The target is an acetyltransferase (GNAT) family protein from Macrococcus.

Target sequence: MRVRLREFNNIDDLKYGAKWYQNPRVLLGSEGKHIKCYDIETVKRMYKNLRVIGDVYIIEYFFDEVWIAVGDITLSQNILPIVIGDDRFVGQGIGKRALKLLIEIARFKQYEKLIVSKVFAYNINSQKLYESLGFIKKEQYTDTHGVLCFSYELIL

Starting minibinder, 68 residues: ETAREEIEELIEVAAEDPGEPASRGDIYAMAELLKKAGYTREEVEAVMERARKYLLPGDVEEIERLLQ

Predicted complex (target, then binder):
């Protein structure tokens, strides 16, 4: 299984986010039960703002002899968003490989720790992913929509 | 300084589309920028009061929670 990270390019990659963030599975995992879809201007603003606080990467998967954009992952000190946006590739360990690569980048950039500020309790796959890479559950809280959430931390 | 400029831009964008749901990226950026800006508690409260004019109450509460 070959996975790589490349930096988000606002010109070339907005089209991928425009598709991913209309997918209910993606929105439920990343944004919450109250969000149904994002228009292209919302997605553009989201990526701009994520780039303000960190480095946004496109997750690429080598499939059928080509590199396919399948999700995004953001490196930031206090908030660590991750999305697998292509339904064809969910559940194949791509997210774990992408997070491993991000951790290597974070170590190279001399981060002291990584914090995942919000994981929905209903998002079991994300919890398992972070825990499988040594992230430790730090807090439990209820969000503004009544959903139980966890935060995670990895000391580097 | 740059964090303060980005906060002002976020509020200006929100003012152009009041009542629209903020993405999690927007919420995270606002919270992270407020932490980095070097604001006093009083200054943070003033920014959040301005944000309440344009952002949904749930989005404001999420930002406030992240600031704790």

All structures here are computed, as is every verdict on whether a mutation helps, hurts or preserves binding; none is measured.

Candidate 1 makes two mutations in the starting binder, L10→A in helix 1 and R24→H in helix 2. L10 only grazes target N49, while R24 lies against target E31 and K118, hydrogen-bonds to the backbone of target S30 and K118, and bonds through its own backbone to E31. With this pair in place, predicted affinity falls. No reliable pose emerges. Histidine is probably too short to reproduce the arginine's hydrogen bonds, but the two mutations cannot be separated. The start remains the incumbent.

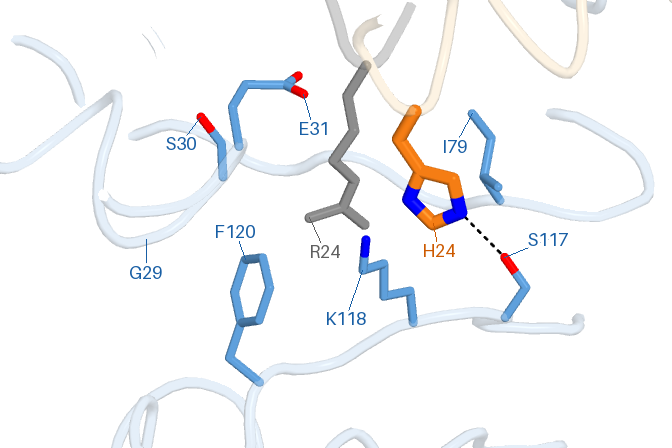
R24→H near target S30, E31, S117 and K118, with the old side chain gray, the new one orange and target residues blue. These views use one predicted model apiece and draw its polar contacts as dashes; the description keeps to bonds found in a majority of the models.

Candidate 2 is E61→R in helix 4, where the glutamate rests against target T144. Its computed affinity trails that of the incumbent. The binder cannot be placed with confidence, so there are no contacts to explain the cost of reversing this charge.

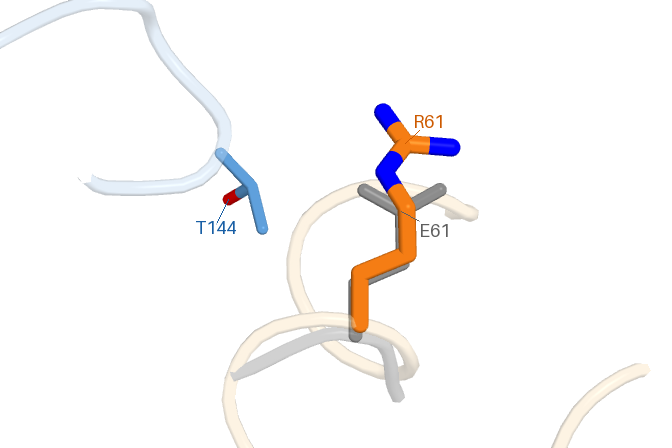
E61→R beside target T144.

Candidate 3 is G25→V in helix 2. The glycine makes only glancing contact with target M46, N49 and L50. The modeled complex suggests that the mutation tightens binding. V25 packs against target N49 and L50, and its branched, nonpolar side chain plausibly fills space that glycine leaves empty. The pose shifts: binder P21 reaches target H145 and binder E32 reaches target V52, while binder S23 leaves target Y38 and M46 and binder E6 loses its salt bridge to target K48. This candidate becomes the incumbent.

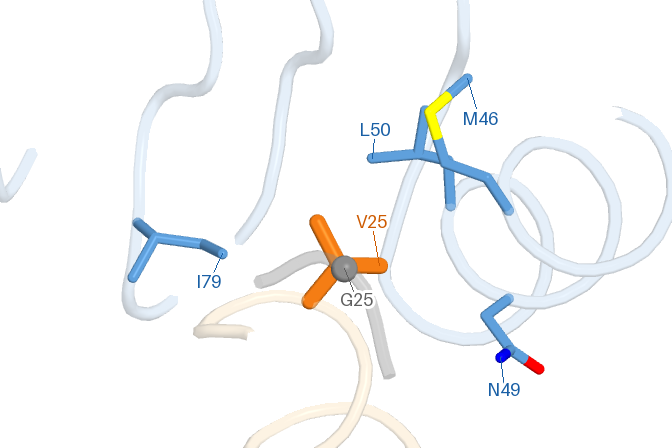
G25→V among target M46, N49, L50 and I79.

Candidate 4 combines E9→K in helix 1 with D59→N in helix 4. E9 forms a salt bridge with target K48, and D59 brushes target T144. The pair leaves predicted binding about unchanged. K9 puts a positive charge near target K48, and N59 has no stable contact. Binder E6 regains its bridge to K48, however, and binder R24 gains a hydrogen bond to target S117, which may offset the repulsion. Neither mutation is kept.

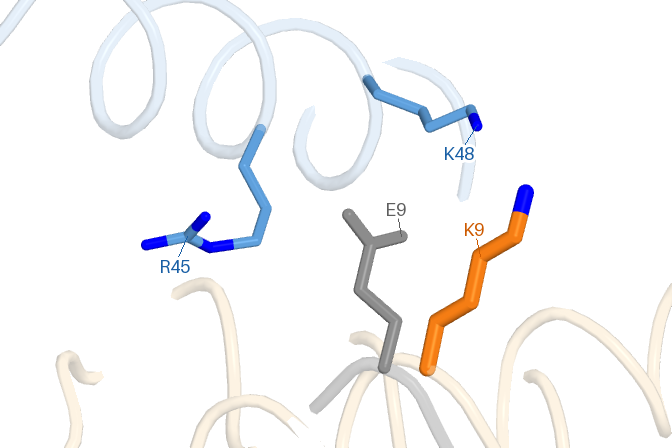
E9→K near target R45 and K48.

Candidate 5 changes binder E6→M in helix 1 and binder K36→R in helix 2. Both old residues skim target V52, and E6 also skims target K48. The short version for this pair: much better predicted binding. M6 settles against K48 and V52, R36 hydrogen-bonds to the V52 backbone, and binder E1 comes to rest on K48. Methionine suits the nonpolar surface of a valine and a lysine's stem, and arginine is a good donor to a backbone carbonyl, so either or both could be responsible. Both join the incumbent.

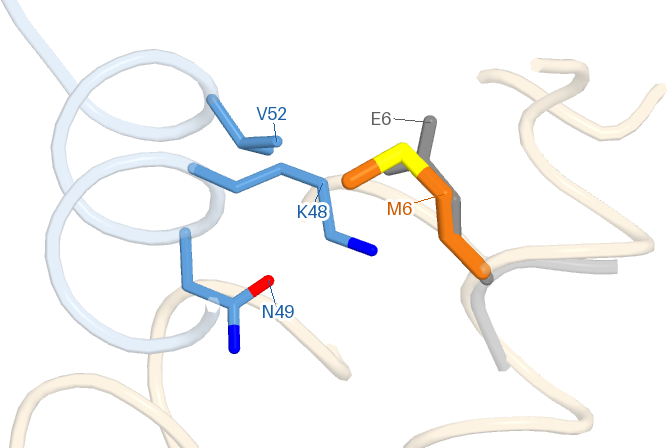
E6→M beside target K48, N49 and V52.

Candidate 6 introduces E1→W at the N-terminus and L33→W in helix 2. E1 lies against target K48 and forms a salt bridge with it, while L33 touches target V52. When the binder is modified this way, its expected affinity drops. W1 covers target R45 and K48, and W33 contacts K48 and V52 and hydrogen-bonds to target N49. Meanwhile binder M6 loses V52, binder V13 loses R45, and binder E9 moves its salt bridge from K48 to R45. The large rings appear to displace more useful contacts than they supply, and both are dropped.

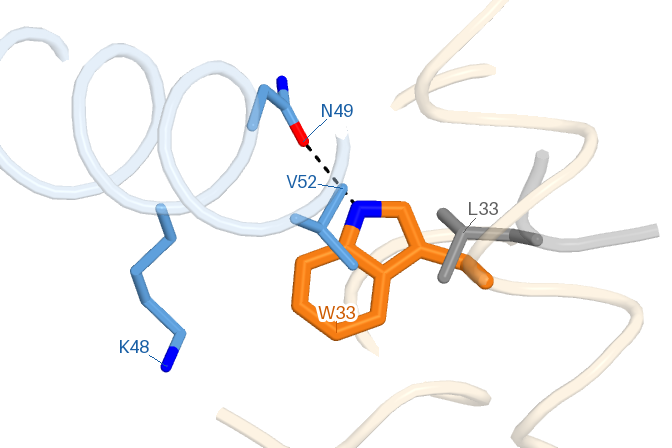
L33→W with target K48, N49 and V52.

Candidate 7 is D26→L in helix 2, replacing an aspartate that hydrogen-bonds to target N49. The predicted affinity it confers falls far short of the incumbent's. L26 touches N49, but its side chain cannot form the hydrogen bond. The pose shifts, and despite some new packing, binder E1, P21 and Y28 lose their packing against target K48, H145 and I53, respectively. The aspartate may help hold helix 2 in position.

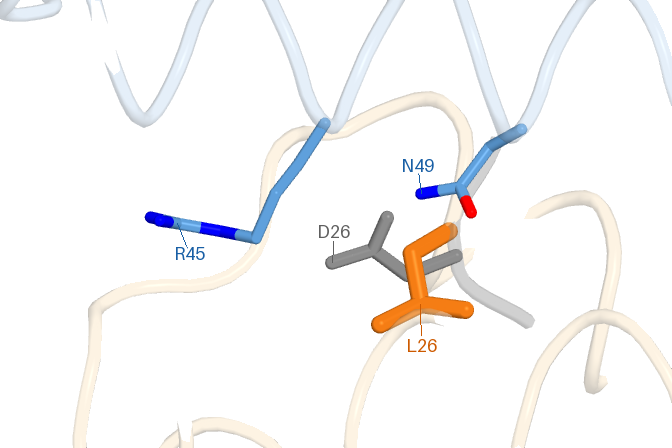
D26→L beside target R45 and N49.

Candidate 8 is A29→T in helix 2, where the alanine sits against target N49 and V52. The modeled complex points to looser binding than the incumbent's. T29 keeps N49 but loses V52, and the binder shifts. It gains a few contacts, but its E1 and M6 stop packing against target K48 and its E9 against target R45. A branched side chain may be too bulky for so close an approach.

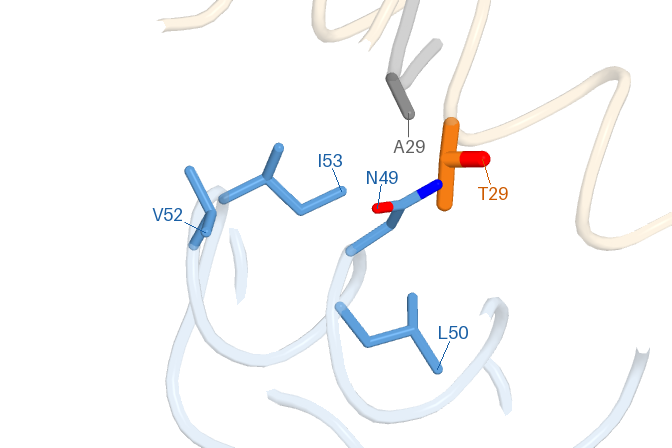
A29→T among target N49, L50, V52 and I53.

Candidate 9 is D26→E, lengthening the helix 2 residue that hydrogen-bonds to target N49. The mutation is predicted to weaken binding greatly. E26 still bonds to N49 and adds packing and a salt bridge with target R45, but the pose shifts. Helix 1 finds new contacts around target V52 and I53 as binder E1 and M6 come off target K48. Preserving the charge is not enough here, probably because the extra methylene changes how the binder sits.

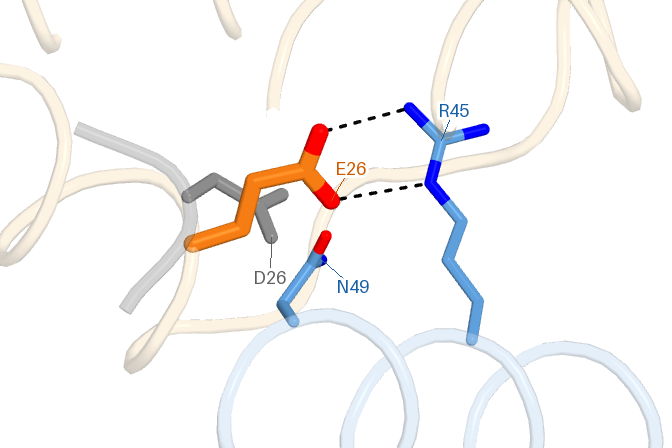
D26→E with target R45 and N49.

Candidate 10 is A29→M, at the helix 2 alanine that meets target N49 and V52. In short, binding is expected to be far worse. The complex has no dependable pose, so crowding by the longer side chain is only an inference, though it agrees with the threonine result.

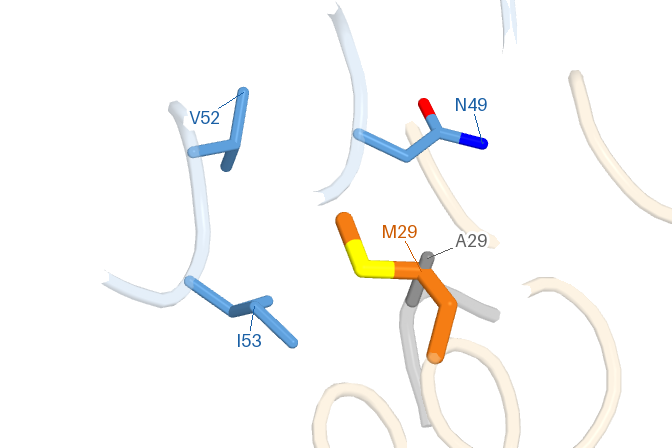
A29→M near target N49, V52 and I53.

Candidate 11 pairs V13→E in helix 1 with A29→T in helix 2. V13 leans on target R45, and A29 on target N49 and V52. With these changes, the binder's computed affinity falls steeply. E13 keeps the R45 contact and adds a salt bridge, but T29 again loses V52, and the shifted pose again costs binder E1 and M6 their packing against target K48. The loss is larger than with A29→T alone, which suggests that E13 adds a cost in this setting despite its bridge.

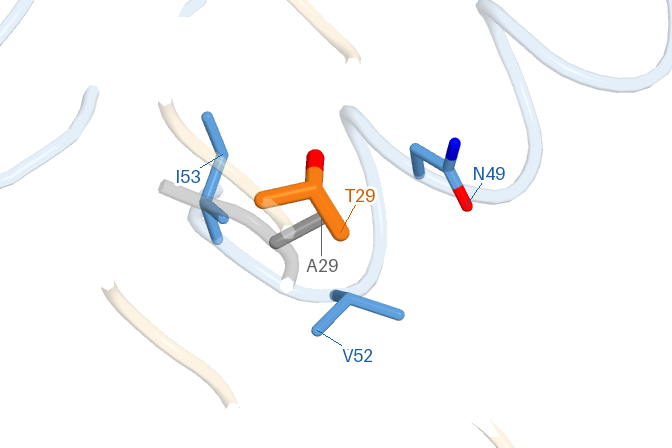
A29→T beside target N49, V52 and I53.

Candidate 12 is E1→Y, replacing the N-terminal glutamate that both packs against target K48 and pairs with its charge. Its modeled affinity is below the incumbent's. Y1 retains the packing but not the salt bridge, and a new hydrogen bond from binder Y28 to target S117 apparently does not compensate. Together with the tryptophan candidate, this suggests that negative charge is worth more here than aromatic surface.

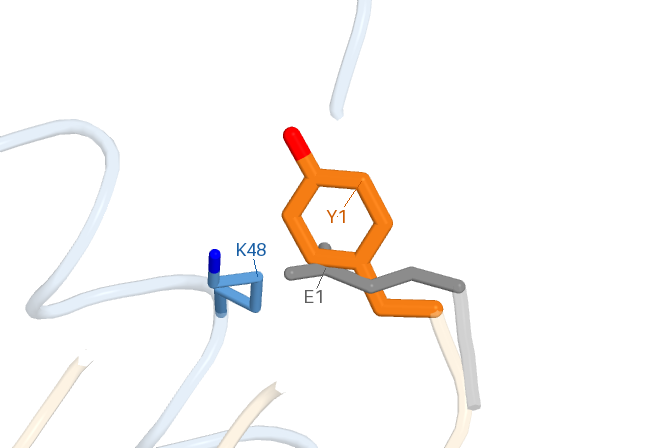
E1→Y beside target K48.

Candidate 13 is E62→K in helix 4. This glutamate forms a salt bridge with target K118 in the starting design but has no lasting target contact in the incumbent, which is still candidate 5. The modeled complex suggests tighter binding. K62 has no lasting contact either, so the interface does not explain the gain; a longer-range effect of making an acidic binder less negative is one possibility. The mutation is carried forward.

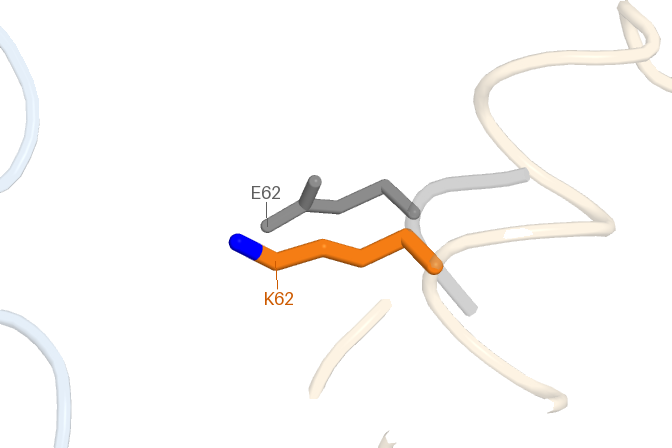
E62→K, with no target residue near enough to draw.

Candidate 14 is A29→K, putting a long, charged side chain where the helix 2 alanine meets target N49 and V52. The mutation sharply weakens predicted binding. The binder adopts a different pose, in which K29 hydrogen-bonds to the backbone of target R51 and G54 and rests on G54. Lysine probably cannot fit in the alanine's space, and its new contacts come at the expense of the original arrangement.

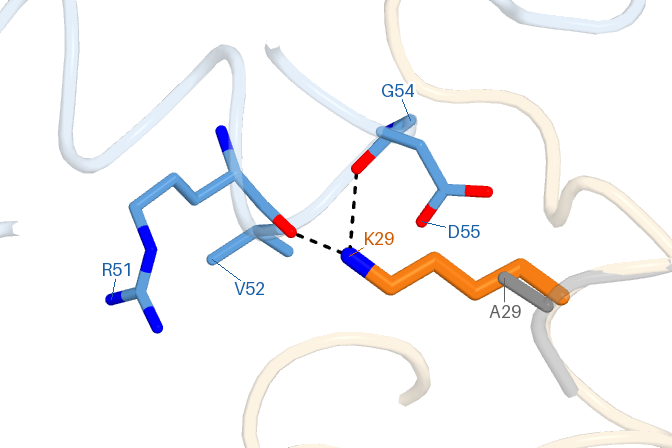
A29→K near target R51, V52, G54 and D55, with the old binder overlaid on the new pose.

Candidate 15 combines R24→E in helix 2 with L56→H in a loop. In the incumbent, R24 hydrogen-bonds to target S117 and lies along target K118, while L56 touches target T144. The short version for these two: better predicted binding. E24 keeps a hydrogen bond to S117 and packs against target I79, H56 stays on T144, and binder R36 adds packing against target V52. An acid may suit the neighborhood of K118 better than arginine does, but neither mutation is tested alone. Both enter the incumbent.

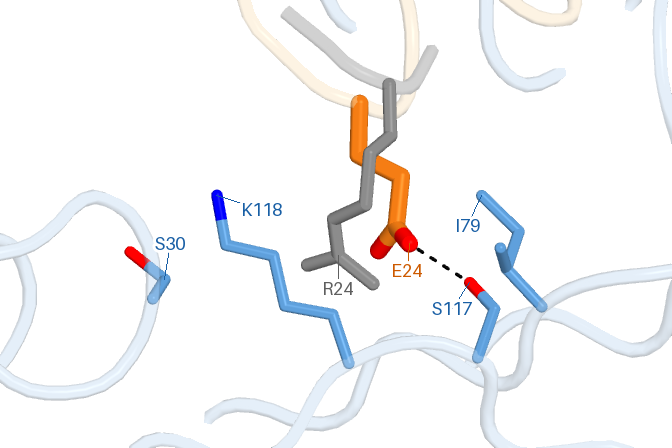
R24→E among target S30, I79, S117 and K118.

Candidate 16 is D26→T, again at the helix 2 partner of target N49. The affinity computed for it lags far behind the incumbent's. T26 touches N49 and hydrogen-bonds to it, but in a different pose. Taken with leucine and glutamate, this implies that a hydrogen bond alone is insufficient, and that aspartate's short reach and carboxylate matter together.

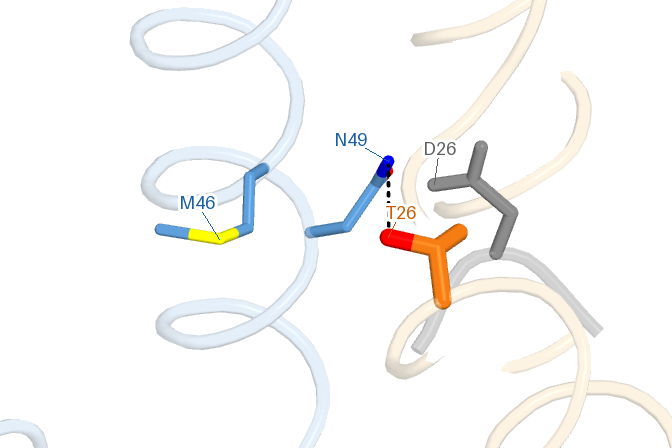
D26→T beside target M46 and N49.

Candidate 17 is A29→L, enlarging the helix 2 side chain that faces target N49 and V52. The modeled complex indicates much looser binding. L29 contacts both and also target I53, but binder V25 and D26 lose their packing and hydrogen bond to N49, and binder Y28 loses I53. Leucine seems to act as a wedge that lifts its neighbors off the target.

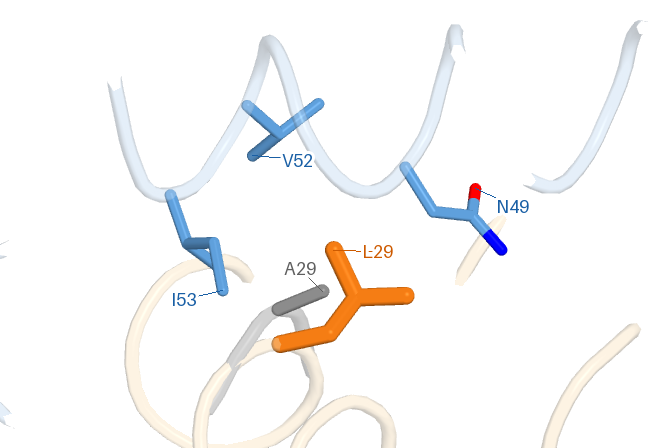
A29→L with target N49, V52 and I53.

The best design overall is candidate 15, which carries E6→M, R24→E, G25→V, K36→R, L56→H and E62→K. It is predicted to bind far better than the start, and its interface is modeled with confidence.

Final sequence: ETAREMIEELIEVAAEDPGEPASEVDIYAMAELLKRAGYTREEVEAVMERARKYLHPGDVEKIERLLQ

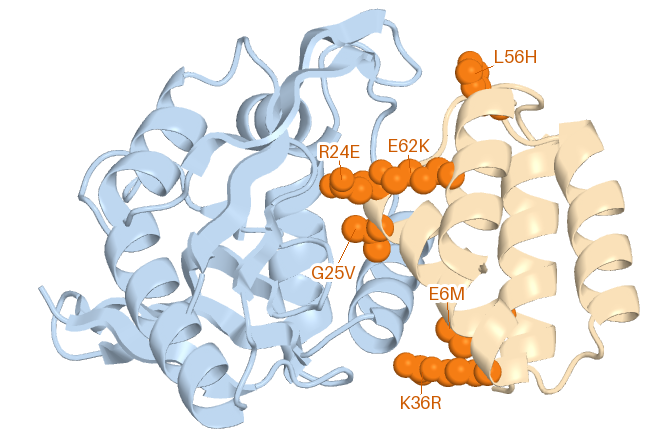
The whole final complex, with the target pale blue, the binder pale orange and side chains that differ from the start as orange spheres.

The predictions favor a binder whose helix 2 lies close against the target helix bearing N49, L50, V52 and I53. Binder position 25 does better with valine than glycine. Position 26 favors aspartate, hydrogen-bonded to target N49, over leucine, glutamate or threonine. Position 29 favors alanine, with every larger residue tried faring worse. Around this core, binder Y28 covers target I53, N78 and I79, and binder E32, L33 and R36 surround target V52.

Toward target R45 and K48, the favored binder offers an acid at position 1, nonpolar side chains at 6 and 13, and a glutamate at 9 that appears more replaceable. On the other flank, binder E24 bonds to target S117, and binder P21 and H56 meet target T144. In the binder, M6 with R36 and E24 with H56 are supported only as pairs, while K62 is favored without any steady contact.

The predictions argue against enlarging binder position 29, replacing D26, putting arginine at 61 or tyrosine at 1, and combining tryptophans at 1 and 33 or A10 with H24. Extra contacts at one residue tend not to pay when they disturb the fit of the central helix.